The surface this antibody covers on its target, a bacterial antitoxin, is made mostly of loops, with a small contribution from helices. It mixes charged and polar side chains with hydrophobic ones and stretches of accessible backbone. All structures and binding outcomes here are computer predictions, not measurements.

Target sequence: MNERITIDANICHGKPVIKGTRVLVANILSALGSGDSIEEILNDYPNITREDIFAAIKFGGQLSRFEELPYEEKVL

Starting antibody Fv: VH: QVQLVQSGAEVKKPGASVKVSCKASGYTFTDYGINWVRQAPGQGLEWMGDIELEDGDTQYDKKFQGRVTMTRDTSISTAYMELSRLRSDDTAVYYCARDRVGGKIEHGMDVWGQGTTVTVSS VL: DIQMTQSPSFLSASVGDRVTITCRASQGVYNNLAWYQQKPEKAPKRLIYAANRLDSGVPSRFSGSGSGTEFTLTISSLQPEDFATYYCQQHYGSPYTFGQGTKLEIK

In silico complex, binder last:
Amino acid sequence: MNERITIDANICHGKPVIKGTRVLVANILSALGSGDSIEEILNDYPNITREDIFAAIKFGGQLSRFEELPYEEKVL
Amino acid sequence: QVQLVQSGAEVKKPGASVKVSCKASGYTFTDYGINWVRQAPGQGLEWMGDIELEDGDTQYDKKFQGRVTMTRDTSISTAYMELSRLRSDDTAVYYCARDRVGGKIEHGMDVWGQGTTVTVSS
Amino acid sequence: DIQMTQSPSFLSASVGDRVTITCRASQGVYNNLAWYQQKPEKAPKRLIYAANRLDSGVPSRFSGSGSGTEFTLTISSLQPEDFATYYCQQHYGSPYTFGQGTKLEIK
């Protein structure tokens, strides 16, 4: 389901990132929580898309429910 | 100005250990990670490992696992790399370099130390 | 581990020439690739990050291209100060491996 987010021990010490990047999901969520607009975030992180920001928000929402999250975990 | 300054050259015998320091200035130390890269004489660059400076998390290339320890002291903005059980083929120049962790697309090692020559000989 | 292979290993060229150095990754790294220049007895200097973005202060004759597994560094008009060894590095997944280097000599 969360095809835009990668959790891999070899990428950013296993912290959730936007797929294909080293942009932390936590940093996107923190920026939004501090009141940054989506446009400001896109300017700061030009290697991600609006859809990636929405994926990060969805990921955070799923974590807040303490439910099992579907993510790309094909190999170790 | 942004700068990484490394400790001076070392001469060691096989079986000894070496600890190289890397002092940062001109930027917020904990906003970056420190990578260690070595270069044997006439050879290419070899990544050894990194340390995230905020929390101290490390990753090592498997060839150094068990022999290398990377640490930091945030109070003096200094990172350290210790390599034990030295062999003659550990003779190299050892570099520290910073990398922005989890940040913008400016990834990669943008500022390098001057290098520390470690010579291992009988 | 992701292996990085550069070609050529050695290159000799004249001032004013256009030169191209290639780097191939054993698996996809997206755009997480950097190019470094190293002059004798000096630390490496980053030239290109994110495969194609020029670092501040780097002359515009340098450019990078590629994504996934194949990348190129191009010098559009070689200058005498470009004598150096060039390295690519992937920084997508640990260990952050380098190519073996390309030594560029100016005729």

Antibody residues carry H: for the heavy chain or L: for the light chain, and target residues have no prefix. Numbering runs sequentially along each chain rather than following an antibody scheme.

At the start, CDR-H2 meets His13 and Lys15, while CDR-H3 reaches Arg22, Asn27 and the stretch from Asp44 to Asn47. The light chain covers Asn10, Ile11 and Gly20 and also hydrogen-bonds to Arg22. Each candidate makes one mutation in the best design so far and is compared with that design.

Scoring L:Tyr92Leu suggests essentially unchanged binding to the target. This CDR-L3 tyrosine rests against Ile11 and Gly20. Leucine keeps only the Ile11 contact, while L:Arg53 gains one with Pro46. A sizeable hydrophobic side chain seems an adequate substitute, but without a gain it is not kept.

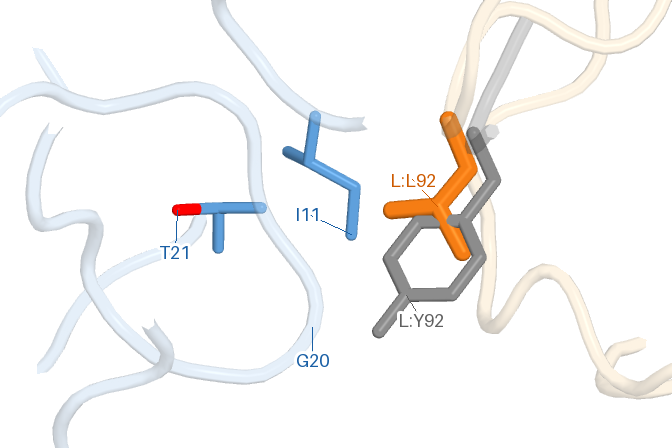
L:Tyr92Leu beside Ile11, Gly20 and Thr21, with the old side chain in gray, the new one in orange and target residues in blue. In every panel, a dashed line is a polar contact in that particular model; the description keeps to bonds found in a majority of the models.

My guess is that H:Lys104Ser leaves predicted binding about the same. In CDR-H3, the lysine lies against Asp44 and Tyr45 and forms a salt bridge with Asp44. Serine retains just the Tyr45 contact, which suggests that the bridge contributes little overall. Lysine stays.

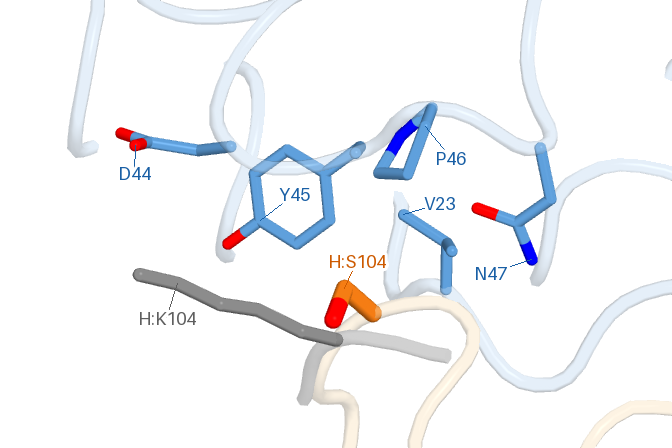
H:Lys104Ser with Asp44, Tyr45 and neighboring target residues.

H:Glu52Met is evaluated for its effect on binding, and the computed call is neutral. The CDR-H2 glutamate touches His13 and pairs with the charge of Lys15. Methionine lies against both without a salt bridge, and H:Gln59 shifts its hydrogen bond from His13 to the Ala9 backbone. These exchanges may cancel out, and glutamate is retained.

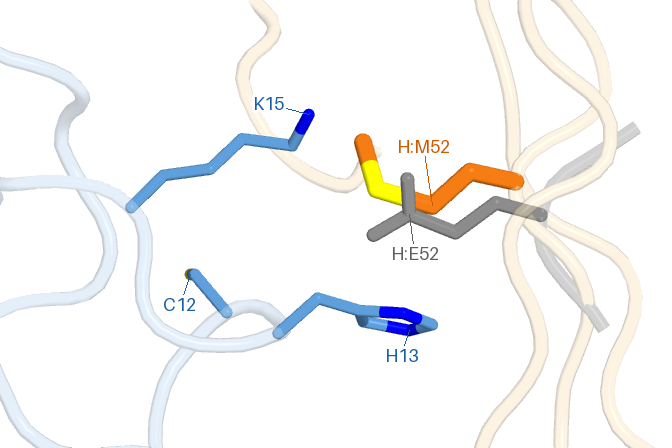
H:Glu52Met near Cys12, His13 and Lys15.

Scoring H:Glu52Thr suggests little change in predicted binding. The shorter threonine makes no lasting target contact, while L:Arg53 picks up Pro46. With two different replacements tolerated, the bridge to Lys15 looks dispensable. The starting design remains the best so far.

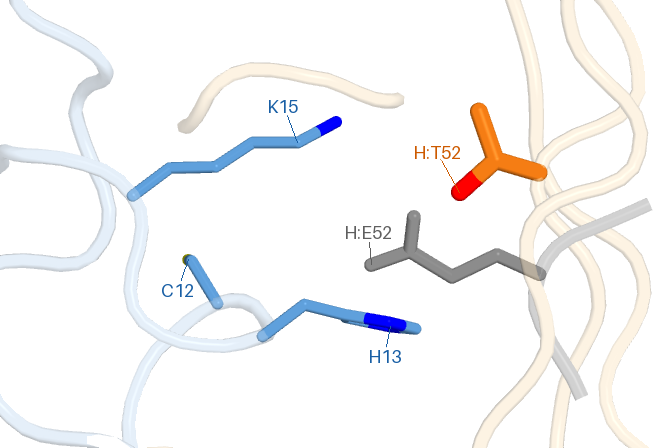
H:Glu52Thr near Cys12, His13 and Lys15.

I expect L:Asn32Pro to leave binding about where it is. This CDR-L1 asparagine hydrogen-bonds to the Gly20 backbone. Proline cannot donate such a bond and leans on Arg22 instead, but L:Tyr92 now bonds to that backbone and touches Thr21, possibly making up the loss. The mutation is not carried forward.

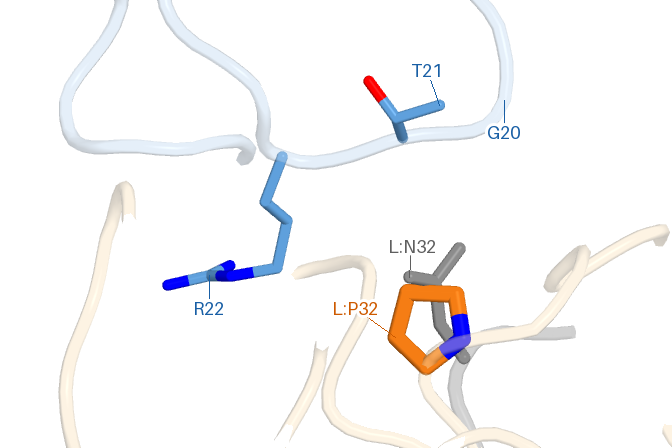
L:Asn32Pro alongside Gly20, Thr21 and Arg22.

For H:Lys104Asp, the predicted effect on binding is neutral. Aspartate gives up the salt bridge to Asp44 and only grazes Tyr45. Even a charge reversal is tolerated, supporting the idea that this side chain carries little of the interface. Lysine again stays.

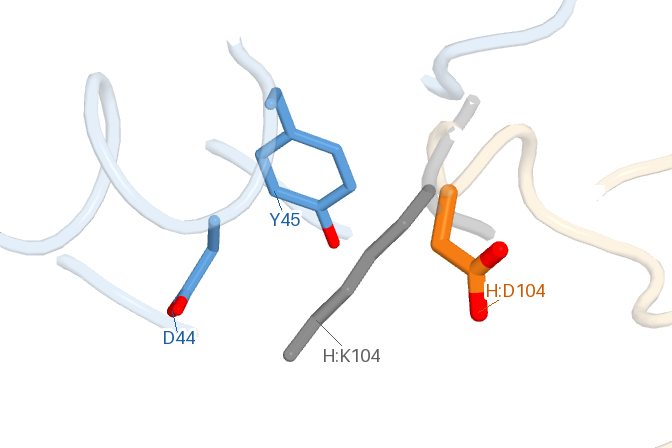
H:Lys104Asp with Asp44 and Tyr45.

Scoring H:Gly33Tyr points to better predicted binding. Glycine at this CDR-H1 position has no persistent target contact, whereas tyrosine settles against His13, which H:Glu52 ceases to touch. The H:Lys104 backbone also gains a hydrogen bond to Asn47. An aromatic ring offers histidine a broad surface and plausibly fills space that glycine leaves empty. This candidate becomes the best design so far.

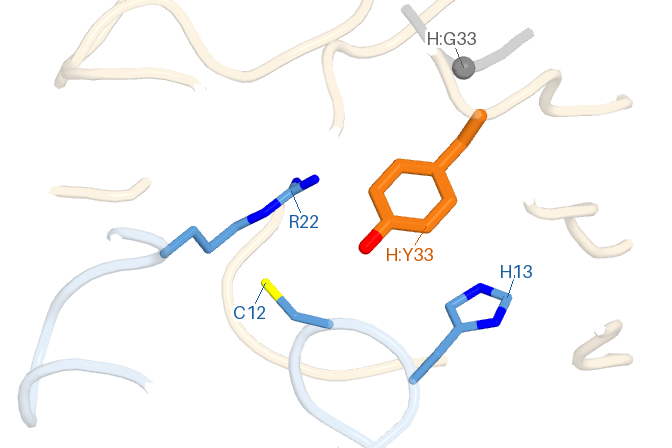
H:Gly33Tyr with Cys12, His13 and Arg22.

My expectation is that L:Tyr92Ser greatly weakens binding. In the current design, the tyrosine contacts Ile11 and Gly20 and hydrogen-bonds to the Gly20 backbone. Serine scarcely reaches Ile11. Although H:Asp57 gains contact with His13, the heavy chain loses hydrogen bonds to His13 and Asn47, along with the contact between H:His107 and Arg22. Since leucine is tolerated in the starting design, bulk seems to matter here. Tyrosine stays.

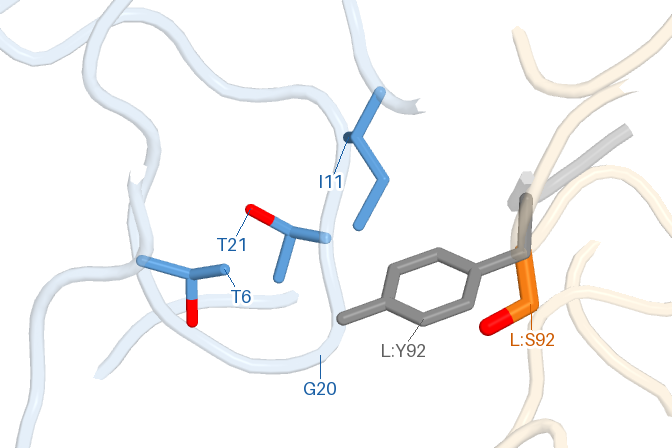
L:Tyr92Ser among Thr6, Ile11, Gly20 and Thr21.

L:His91Asp is evaluated for its effect on binding, and the prediction is favorable. Both residues at this CDR-L3 position hydrogen-bond to Arg22 through their backbone, and the bond from H:Lys104 to Asn47 disappears, so the contacts do not explain the gain. A negative charge near the arginine may help, though it forms no salt bridge in the model. The mutation joins H:Gly33Tyr in the best design so far.

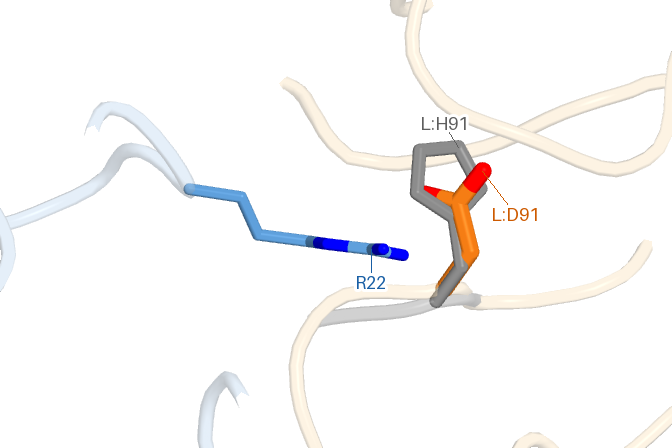
L:His91Asp next to Arg22.

Scoring H:Gly103Phe suggests much poorer predicted binding. This CDR-H3 glycine brushes Arg22, Val23 and Tyr45. Phenylalanine presses against Asn27, Ala31 and Tyr45 and bonds to Tyr45 through its backbone, while H:Asp57 gains contact with His13. However, L:Tyr92 loses its hydrogen bond to Gly20. Fitting the ring may strain the loop or shift the antibody, a reminder that added contacts can come at a price. Glycine is retained.

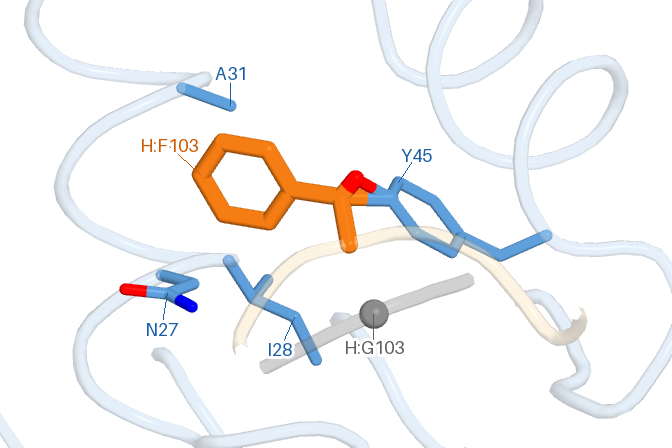
H:Gly103Phe with Asn27, Ile28, Ala31 and Tyr45, the previous antibody superimposed on the new pose.

My guess from the model is that L:Asn32Gln weakens binding. Longer by one methylene, glutamine touches Thr21 instead of bonding to Gly20. L:Tyr92 also loses its hold on Gly20, and L:Asp91 its backbone bond to Arg22. In the proline candidate L:Tyr92 supplies a bond to Gly20, whereas here neither position does, which may explain the difference. Asparagine stays.

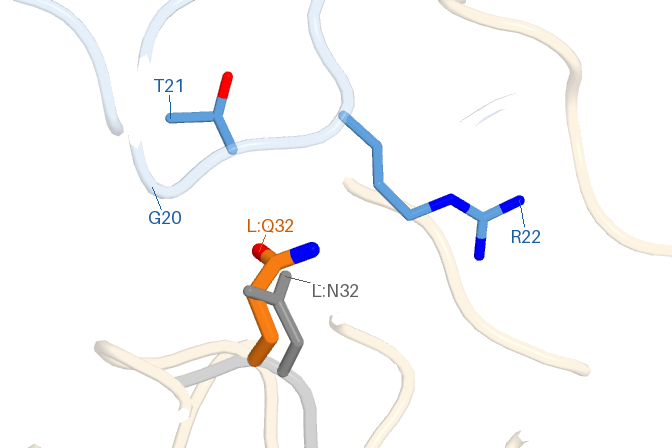
L:Asn32Gln alongside Gly20, Thr21 and Arg22.

For H:Gly102Gln, the computed call on binding is strongly unfavorable. The backbone of this CDR-H3 glycine hydrogen-bonds to Asn27, which glutamine merely skims. H:Lys104 also leaves Tyr45, and L:Tyr92 loses its bond to Gly20. The loop probably needs glycine's small size or backbone freedom, and the mutation is dropped.

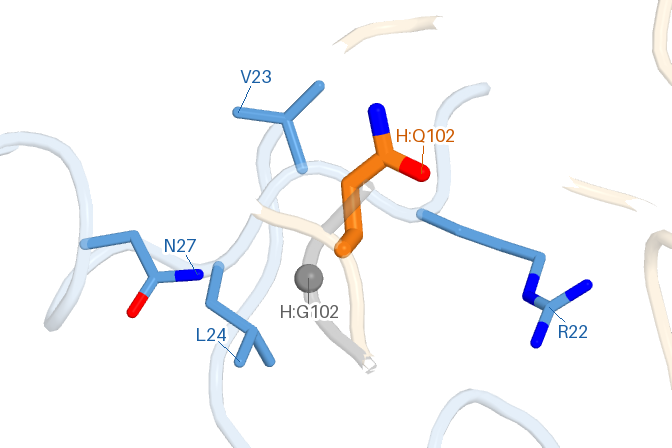
H:Gly102Gln near Arg22, Val23, Leu24 and Asn27.

Scoring L:Gly93Tyr suggests better binding in the model. This CDR-L3 glycine makes only glancing contact with Asn10 and Ile11. Tyrosine lies against Ile11, and its neighbor L:Tyr92 gains contact with Arg22. Covering the hydrophobic isoleucine with a ring is a likely source of the benefit. This candidate becomes the best design so far.

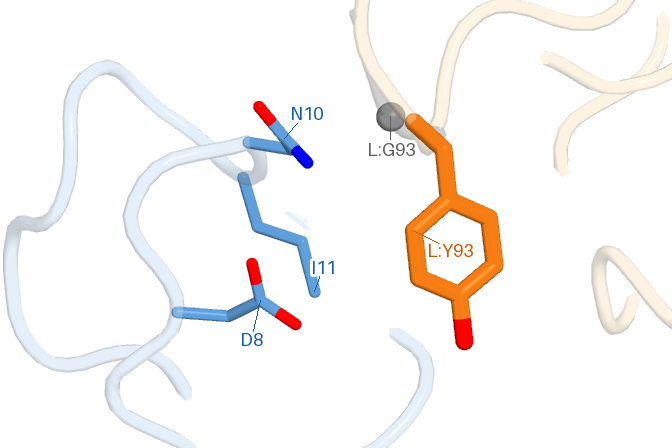
L:Gly93Tyr beside Asp8, Asn10 and Ile11.

I expect H:His107Gly to weaken binding. The CDR-H3 histidine rests against Arg22, which glycine hardly reaches. A new contact between H:Asp57 and His13 apparently does not make up for removing the ring from beside the arginine. Histidine is kept.

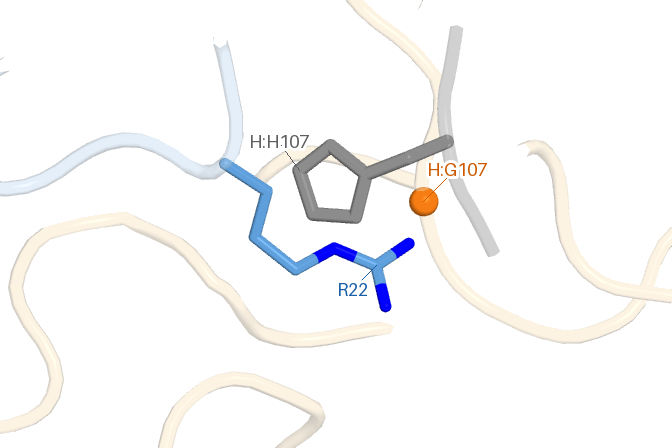
H:His107Gly next to Arg22.

H:Tyr33His is evaluated for its effect on binding, and the prediction is unfavorable. Both rings sit against His13, so the contacts alone give no explanation. With glycine and histidine each ranking below tyrosine, the larger side chain may simply fill this space better. Tyrosine remains.

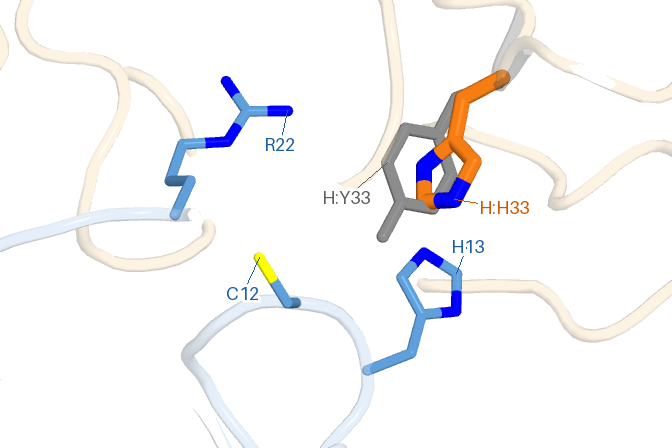
H:Tyr33His with Cys12, His13 and Arg22.

Scoring L:Arg53Asn suggests about the same predicted binding. The CDR-L2 arginine only brushes Pro46, and asparagine has no stable target contact. The position appears peripheral, and the mutation is not adopted.

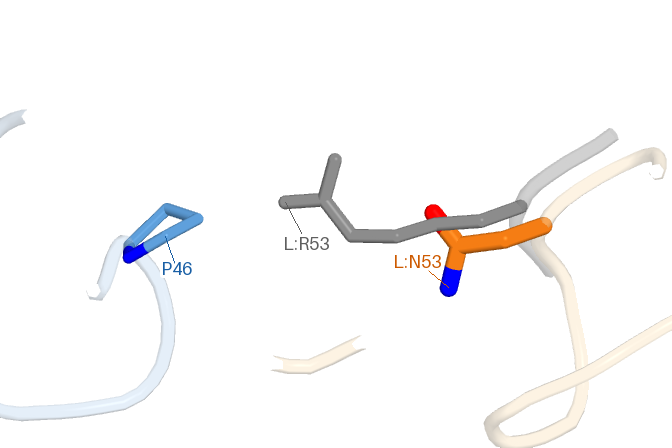
L:Arg53Asn with Pro46.

My prediction is that H:Gly102Glu weakens binding. In the current design, the glycine lightly touches Arg22, Leu24, Asn27 and Tyr45, while glutamate keeps only a faint contact with Asn27. As with glutamine, a long side chain seems to hinder the loop's close approach. Glycine stays.

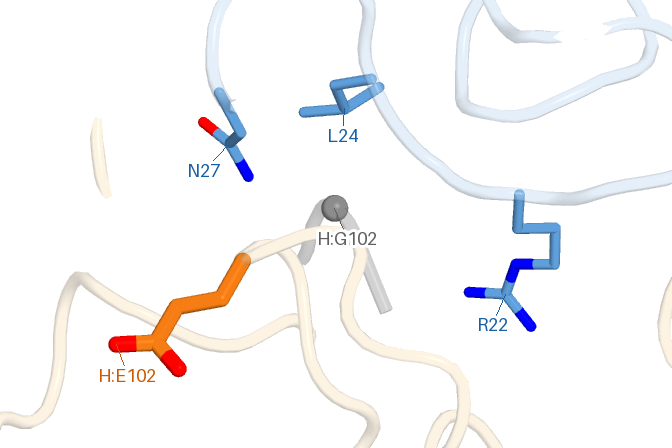
H:Gly102Glu near Arg22, Leu24 and Asn27.

The best design overall combines H:Gly33Tyr, L:His91Asp and L:Gly93Tyr. It is predicted to bind far better than the start, and its interface is modelled with confidence.

Final sequence: VH: QVQLVQSGAEVKKPGASVKVSCKASGYTFTDYYINWVRQAPGQGLEWMGDIELEDGDTQYDKKFQGRVTMTRDTSISTAYMELSRLRSDDTAVYYCARDRVGGKIEHGMDVWGQGTTVTVSS VL: DIQMTQSPSFLSASVGDRVTITCRASQGVYNNLAWYQQKPEKAPKRLIYAANRLDSGVPSRFSGSGSGTEFTLTISSLQPEDFATYYCQQDYYSPYTFGQGTKLEIK

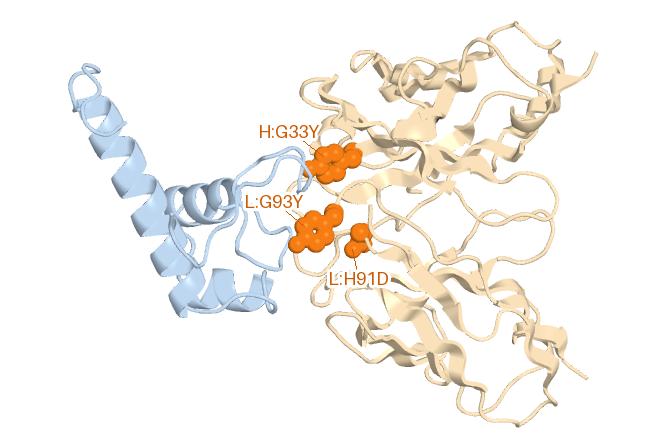
The whole final complex, with the target in pale blue, the antibody in pale orange and side chains that differ from the start as orange spheres.

The predictions favor a binder that surrounds His13 and Arg22 while covering Ile11 and Gly20. At His13, they prefer the large ring of H:Tyr33, accompanied in the final model by hydrogen bonds from the untested H:Asp50, H:Asp57 and H:Gln59. At Arg22, they favor the ring of H:His107 and an acidic L:Asp91, with H:Asp99, also untested, supplying a salt bridge. Over Ile11, they favor bulky side chains such as L:Tyr92 and L:Tyr93, and at Gly20, a hydrogen bond to the backbone from L:Asn32 or L:Tyr92.

H:Glu52, H:Lys104 and L:Arg53 tolerate the replacements tried, even where a salt bridge is lost. The changes to avoid, by these predictions, are cutting L:Tyr92 or H:His107 down to a small residue, shrinking H:Tyr33, lengthening L:Asn32, and placing large side chains at H:Gly102 or H:Gly103, where glycine is favored.